# Side-chain substitutions in a minibinder against an Alicyclobacillus flavin reductase domain protein

A protein surface that mixes charged side chains, nonpolar patches and exposed backbone poses a chemical problem: a binder must cover it while replacing the hydrogen bonds that water would otherwise supply. Here the surface belongs to an FMN-binding flavin reductase domain protein from Alicyclobacillus, and the binder is a helical miniprotein of 75 residues. All structures and outcomes below are computed predictions, and none comes from an experiment.

Target sequence: MTEVDAQAFRRTCGLFTTGVTVVTTVVDGHVHGMTANSFTSVSLEPPLVLVCFDVRSKMAQLLPLSKAFTINVLAHDQEPVSRHFAGSAGGWNGTFIPFGSSVRLDDCLAALSCEVYAQYPAGDHVIVLGRVNDIYQRDEAGVPLVFWRGRYTSLVDDASARTCLG

Starting binder: QPASEEEFNELMEELQRLADKANDELYQGEGVSEETLAALEALVEKVEENLSDEQRDRFYWIFGDSLDFVLFFLR

The two are predicted to dock like this:
């Protein structure tokens, strides 16, 4: 079997559009947040989602202690929030709201409160399954932050797109 | 020999500069350039080969999430 080139692998995966999330957790009263786009839904019964982290990440080290996390789905105007929780300074000055056994962002588009259900080693990452025990959705309808081909973008609102297609 | 604290701090500063460059490239265009990705990968190799276990723990505590973001998320 031929070894797959790492850059070709990244570019190929990048053709699959994702939303953007911030994963938050709490250990000993301290909040940690990390930007991720490896989120997917897994199961309806029980309600499961997953997210993947590099085994060397701070999040991967904290989750065995906290055993809980929140998936915070970002809106189209929250690229600065994504960059903040990816390690860039100064992009978010909101507050954390208690949410299940963890916290959520006060201004996210949606959030899923999870307890860690299972973790599986997977190469240089860990797959973390979360059992969803609470959901938050922002009152105002919103357009998600999108990531495609290594860059942030956004969607055209579906209602607007339908009226513009003439 | 494990890196001195001065050498460790130089690696930390260089990683911060490359992370800032990656962020600027993201902001302005087609994502992180192959040059910047290669430089980050080379720096991680130095971390793996030249730092003590204690220094590597400190390094990844600070930069592990950012590296996951730049090297894996930014596909």
């Amino acid at each position: 079997m031929t070894e797959v080139d790492a850059q070709a692998f990244r570019r190929t995966c990048g053709l699959f559009t994702t939303g953007v999330t911030v994963v938050t957790t709490v250990v000993d009263g301290h909040v940690h947040g990390m930007t991720a786009n490896s989120f997917t839904s897994v199961s309806l019964e029980p309600p499961l989602v997953l997210v993947c982290f590099d085994v060397r990440s701070k999040m991967a080290q904290l989750l065995p202690l906290s055993k809980a996390f929140t998936i915070n789905v970002l809106a189209h105007d929250q690229e600065p929030v994504s960059r903040h929780f990816a390690g860039s300074a100064g992009g978010w000055n909101g507050t954390f709201i208690p949410f299940g056994s963890s916290v959520r962002l006060d201004d996210c588009l949606a959030a899923l409160s999870c307890e860690v259900y299972a973790q599986y080693p997977a190469g240089d990452h860990v797959i973390v399954l979360g059992r969803v025990n609470d959901i938050y959705q922002r009152d105002e309808a919103g357009v998600p932050l999108v990531f495609w081909r290594g860059r942030y973008t956004s969607l055209v609102d579906d209602a607007s797109a339908r009226t513009c297609l003439g | 020999q494990p890196a001195s604290e001065e050498e460790f701090n130089e690696l930390m500063e260089e990683l911060q500069r490359l992370a800032d460059k990656a962020n600027d490239e993201l902001y302005q265009g087609e994502g992180v350039s192959e040059e910047t990705l290669a430089a980050l990968e080379a720096l991680v190799e130095k971390v793996e080969e030249n730092l003590s276990d204690e220094q590597r723990d400190r390094f990844y505590w600070i930069f592990g999430d950012s590296l996951d973001f730049v090297l894996f998320f930014l596909r």

Every substitution is in the binder. Each mutant is built on and compared with the current lead, the best design up to that point, which is initially the starting binder.

## The end of helix 3 and the neighbouring helices

F69W/F72Q alters two phenylalanines in helix 3: Phe69, which lies against the target's Thr35 and Ala86, and Phe72, which rests on its His125. The modelled interface deteriorates, and the mutant has no dependable placement. The larger indole may fit poorly, or the lost ring contact with His125 may matter.

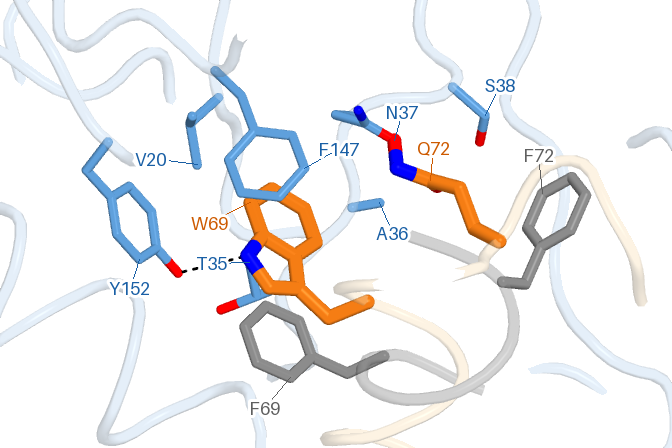
F69W/F72Q near target Thr35, Ala36 and Tyr152, with old side chains in gray, new ones in orange and target residues in blue. Throughout, dashed lines are the polar contacts of just the one model drawn; the discussion ignores those that don't recur across predictions.

E34L/F73L replaces Glu34 in helix 2, salt-bridged to target Arg11, and Phe73 in helix 3, which covers target Thr35, Ala36 and Asn37. Again the modelled interface deteriorates, leaving the binding mode uncertain. Leucine cannot pair with arginine, although the two changes cannot be separated.

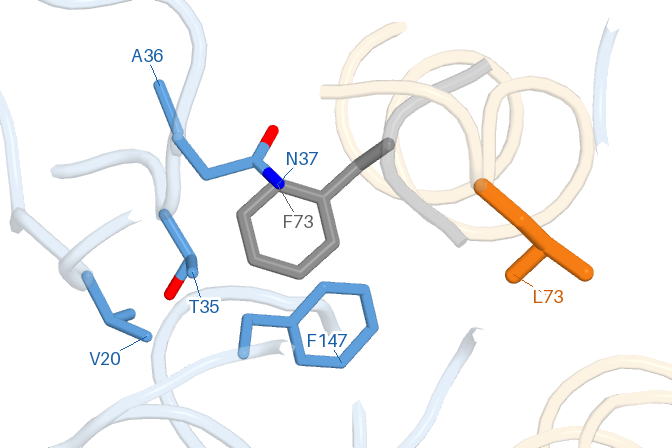
F73L beside target Thr35, Ala36 and Asn37.

In E41Q/L74F, the original Glu41 of helix 2 pairs with target Arg10, and Leu74 in the binder's tail contacts target Phe147. The result is a deterioration of the modelled interface, with no reliable pose. Lost charge, added bulk or both could be responsible.

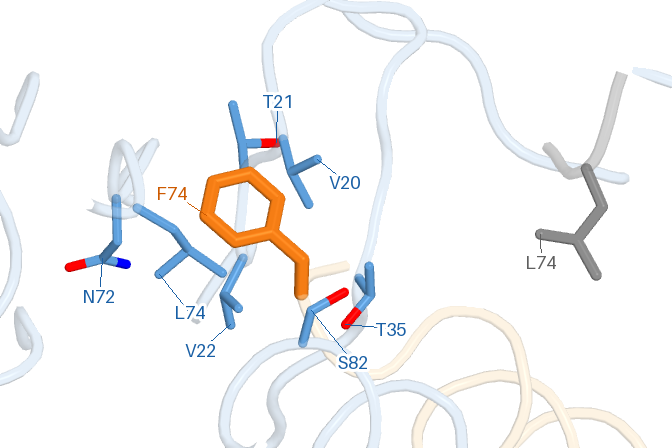
L74F, laid onto the earlier design's pose, near target Val20, Val22 and Thr35.

V44Q/R75D changes Val44 in helix 2, which only grazes target Arg56, and the terminal Arg75, which lies along target Arg10, Cys13 and Gly14. The modelled interface deteriorates and the docking becomes unclear. Aspartate might seem suited to a nearby arginine, but it may be too short to preserve the packing.

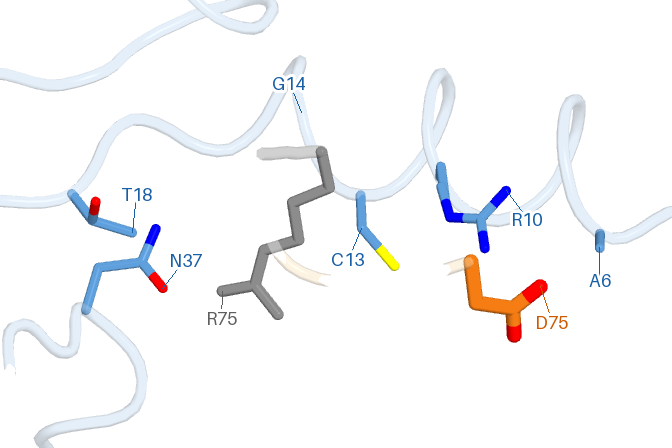
R75D, laid onto the earlier design's pose, near target Arg10, Cys13 and Gly14.

E41K/F72L reverses the charge that faces target Arg10 and removes the ring touching target His125. With this pair the modelled interface deteriorates, and no clear arrangement emerges. Repulsion between lysine and Arg10 is plausible, though the leucine may contribute.

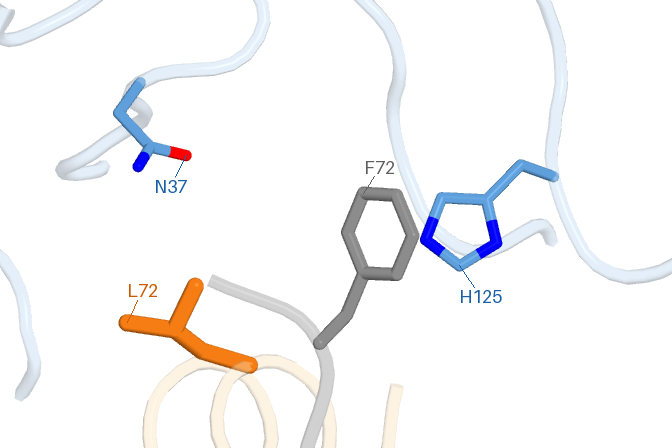
F72L, laid onto the earlier design's pose, with target Asn37 and His125.

G31N/L71Q affects loop residue Gly31, which brushes target Gly150, and Leu71 in helix 3, whose backbone hydrogen-bonds to target Arg10. The modelled interface deteriorates, without a trustworthy pose. The contacts do not explain this, since glutamine could keep a backbone bond.

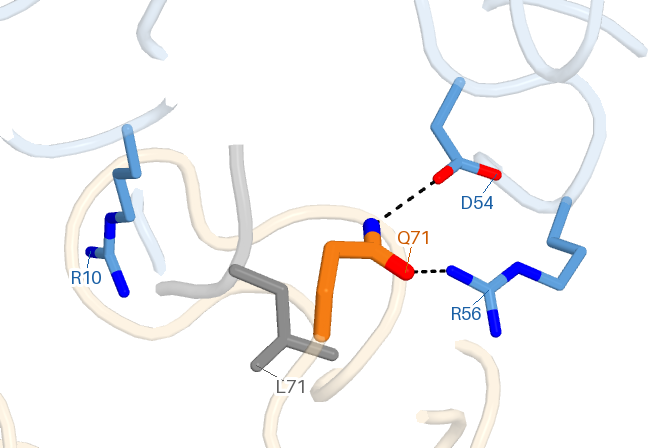
L71Q near target Arg10, Asp54 and Arg56.

L74M/R75W modifies both tail residues, Leu74 against target Phe147 and Arg75 along target Arg10, Cys13 and Gly14. The modelled interface is essentially unchanged, and the mutant is not kept. Met74 reaches target Val20 and Asn37 as well as Phe147, while Trp75 lies on Arg10 and forms a backbone-to-backbone hydrogen bond with target Gly150. These gains may merely offset the lost Cys13 and Gly14 contacts.

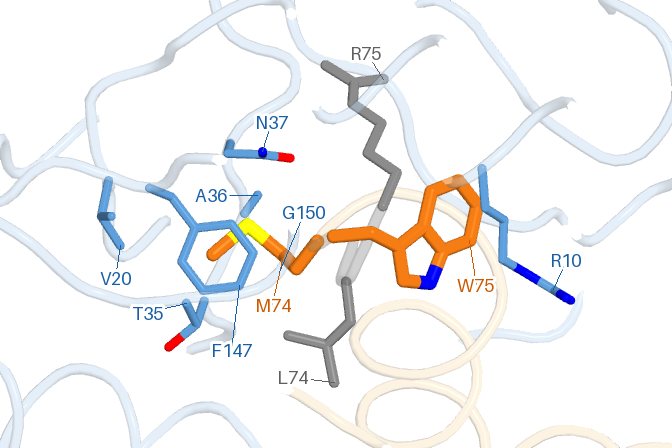
L74M/R75W among target Arg10, Val20, Asn37, Phe147 and Gly150.

## Helices 1 and 3 around target Thr35 and Arg83

Y27E/F73Q exchanges two aromatics for polar residues. Tyr27 in helix 1 leans on target Arg83, and Phe73 covers target Thr35, Ala36 and Asn37. The modelled interface improves greatly, and this mutant becomes the current lead.

Glu27 keeps the packing with Arg83 and adds a salt bridge. Gln73 stays against Ala36 and hydrogen-bonds to the backbone of target Asn37, Ser38 and Cys52 and to the Ser38 side chain. Its own backbone also bonds to Asn37, as does binder Arg75. The amide probably satisfies polar groups that neither phenylalanine nor leucine can, but the gain belongs to the pair of substitutions.

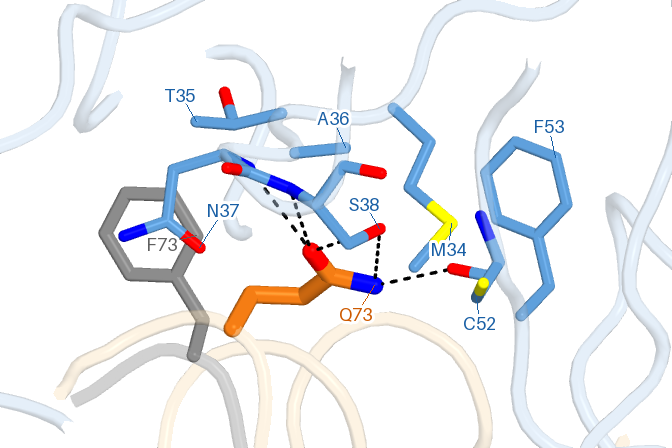
F73Q with target Ala36, Asn37, Ser38 and Cys52.

F69Y adds a hydroxyl to the ring lying on target Thr35 and Ala86. The modelled interface holds about level, so Phe69 stays. Tyr69 keeps both contacts and hydrogen-bonds to target Tyr152, and binder Leu74 now touches target Val20. The new bond may only repay the cost of taking the hydroxyl out of water.

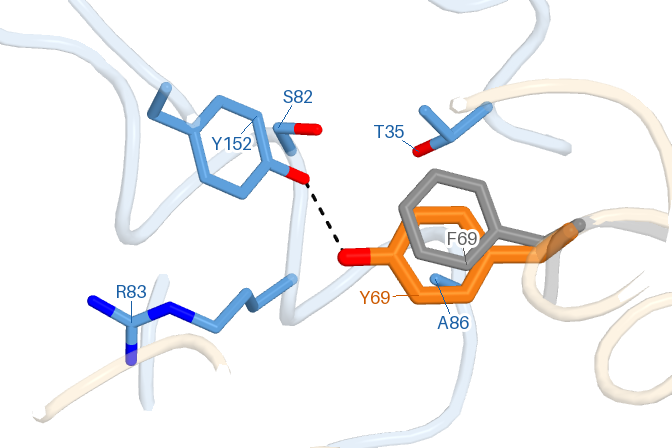
F69Y near target Thr35, Ala86 and Tyr152.

E27W/F69D replaces the glutamate paired with target Arg83 and the ring over target Thr35 and Ala86. A large deterioration of the modelled interface follows, and the binder cannot be placed with confidence. The salt bridge is no longer possible and a charge replaces nonpolar packing, either of which could be costly.

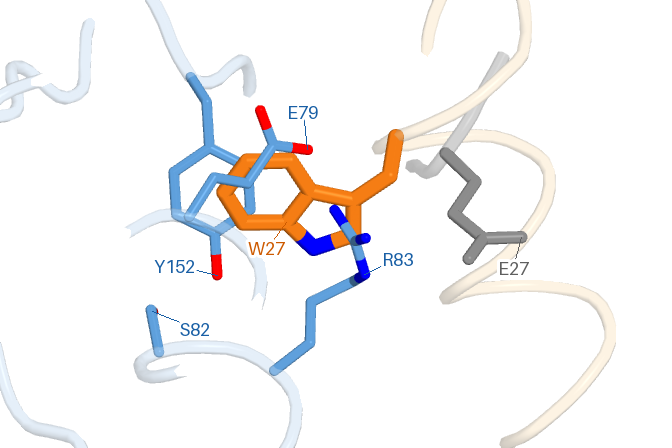
E27W, laid onto the earlier design's pose, near target Glu79, Arg83 and Tyr152.

N23F substitutes Asn23 in helix 1, which touches and hydrogen-bonds to target Ser88. Here the modelled interface improves, and Phe23 joins the current lead. The ring spreads across target Ala86, Gly87 and Ser88. These small residues probably leave a surface open to a flat side chain, and covering it appears to outweigh the lost hydrogen bond.

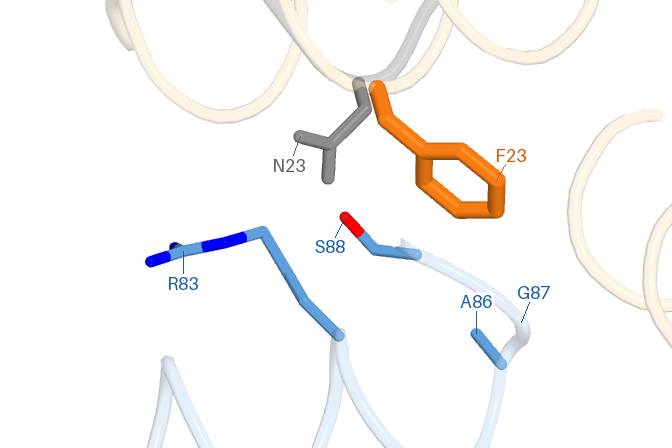
N23F against target Ala86, Gly87 and Ser88.

## Along helix 3 and its flanks

G64H introduces a side chain at Gly64 in helix 3, which makes only marginal contact with target Arg56 and Ser57. The modelled interface deteriorates sharply, and no credible pose remains. The helix probably passes too close to this target loop to admit a bulky group.

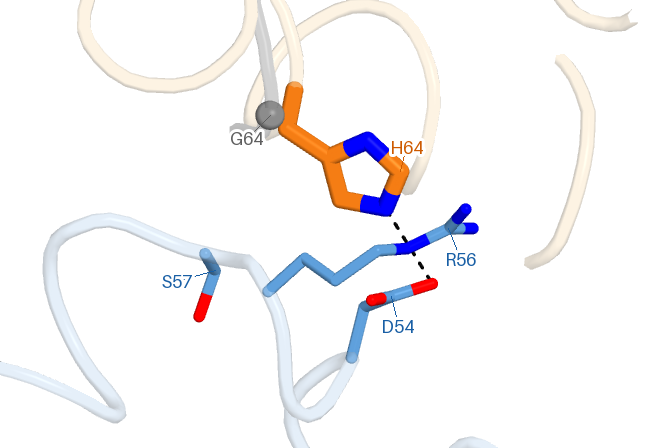
G64H near target Asp54, Arg56 and Ser57.

E41L/D65L removes two carboxylates. Glu41 pairs with target Arg10, while Asp65 in helix 3 contacts target Met34 and Lys58 and hydrogen-bonds to target His32 and the backbone of Lys58 and Met59. The modelled interface deteriorates severely, with the binder's position left unresolved. Leucine can reproduce none of these polar interactions, which is the likely cause.

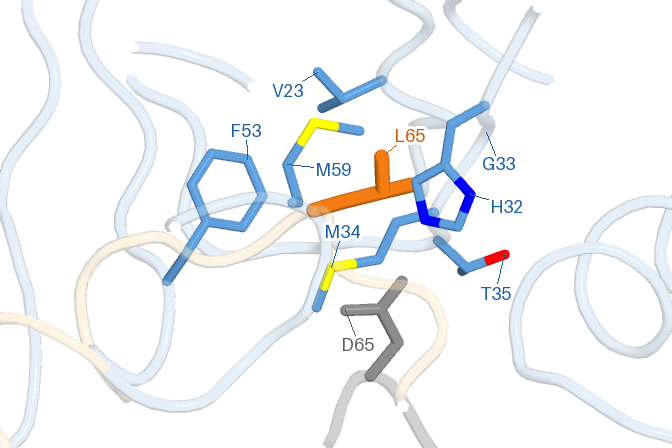
D65L, laid onto the earlier design's pose, near target His32, Met34 and Met59.

Y60F deletes the hydroxyl of Tyr60 in helix 3, a residue that both lies against and hydrogen-bonds to target Arg56. Little changes in the modelled interface, and Tyr60 is retained. Phe60 still rests on Arg56, suggesting that the ring matters more than the hydrogen bond.

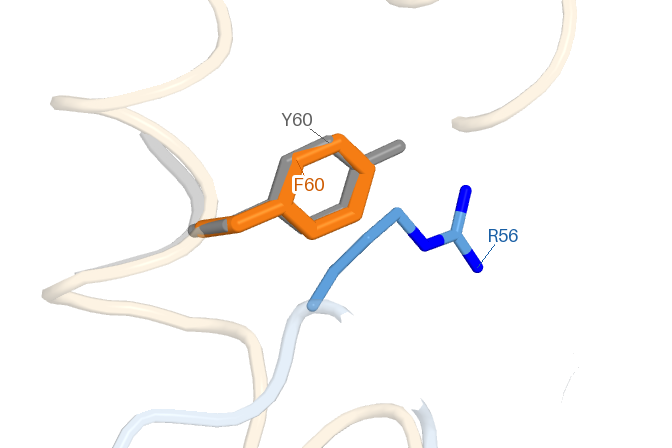
Y60F beside target Arg56.

D57Q/L74A combines a change at Asp57 in helix 3, which has no persistent target contact, with shortening of Leu74, now touching target Phe147 and Gly150. The modelled interface improves, making this the current lead. Gln57 also has no lasting partner, and Ala74 keeps only Phe147, so the contacts offer no clear explanation. A smaller residue may let the tail settle, or the lost charge may act indirectly.

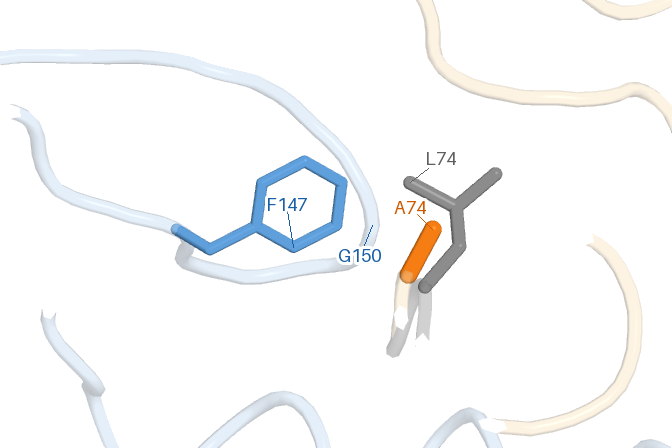
L74A with target Phe147 and Gly150.

G64R/D65W enlarges both Gly64, close to target Arg56 and Ser57, and Asp65, bonded to target His32 and the Lys58 and Met59 backbone. Deterioration of the modelled interface is large, and the complex has no well-defined geometry. Crowding would be consistent with G64H, and the loss of the aspartate's hydrogen bonds may add to it.

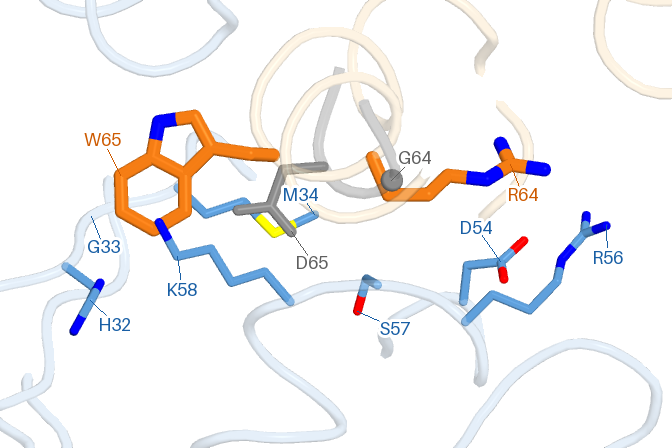
G64R/D65W near target His32, Met34, Arg56, Ser57 and Lys58.

E34D/D65Q shortens Glu34, which pairs with target Arg11, touches target Gln7 and bonds to it through the binder backbone. It also puts an amide in place of Asp65, the partner of target His32, Lys58 and Met59. The modelled interface deteriorates, and the current lead stands. Asp34 retains only the Gln7 packing, apparently too short to reach Arg11. Gln65 still touches target Met34 but bonds instead to the backbone of target Gly33 and Phe85, so polarity alone does not preserve the original network.

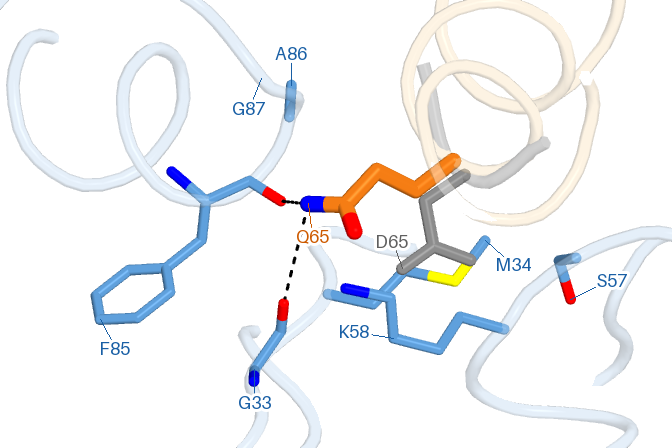
D65Q among target Gly33, Met34, Lys58 and Phe85.

## The final design

The best design carries N23F/Y27E/D57Q/F73Q/L74A. Its modelled interface is confidently predicted and greatly improved over that of the starting binder.

Final binder: QPASEEEFNELMEELQRLADKAFDELEQGEGVSEETLAALEALVEKVEENLSDEQRQRFYWIFGDSLDFVLFQAR

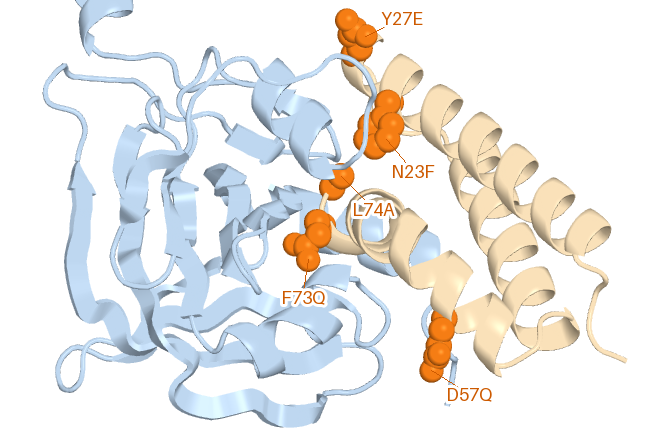
The final complex, with the target in pale blue, the binder in pale orange and side chains that differ from the start as orange spheres.

## What the predictions favor at this site

The predictions favor a helix 3 that answers the target's exposed backbone with polar side chains: Gln73 at target Asn37, Ser38 and Cys52, and Asp65 at target His32, Lys58 and Met59. Around it, binder glutamates 27, 34, 41 and 48 pair with target Arg83, Arg11, Arg10 and Arg56, respectively. Support for these choices comes from double mutants, and position 48 is untested.

Aromatic rings suit binder position 23 over target Ala86 to Ser88, position 60 against target Arg56 and position 69 on target Thr35 and Ala86, with phenylalanine and tyrosine about equivalent at the last two. Phe72 on target His125 seems worth keeping, and alanine suffices at binder position 74.

The changes to avoid are bulk at Gly64, replacement of Asp65, and loss of charge or reach in the glutamates that face the target's arginines.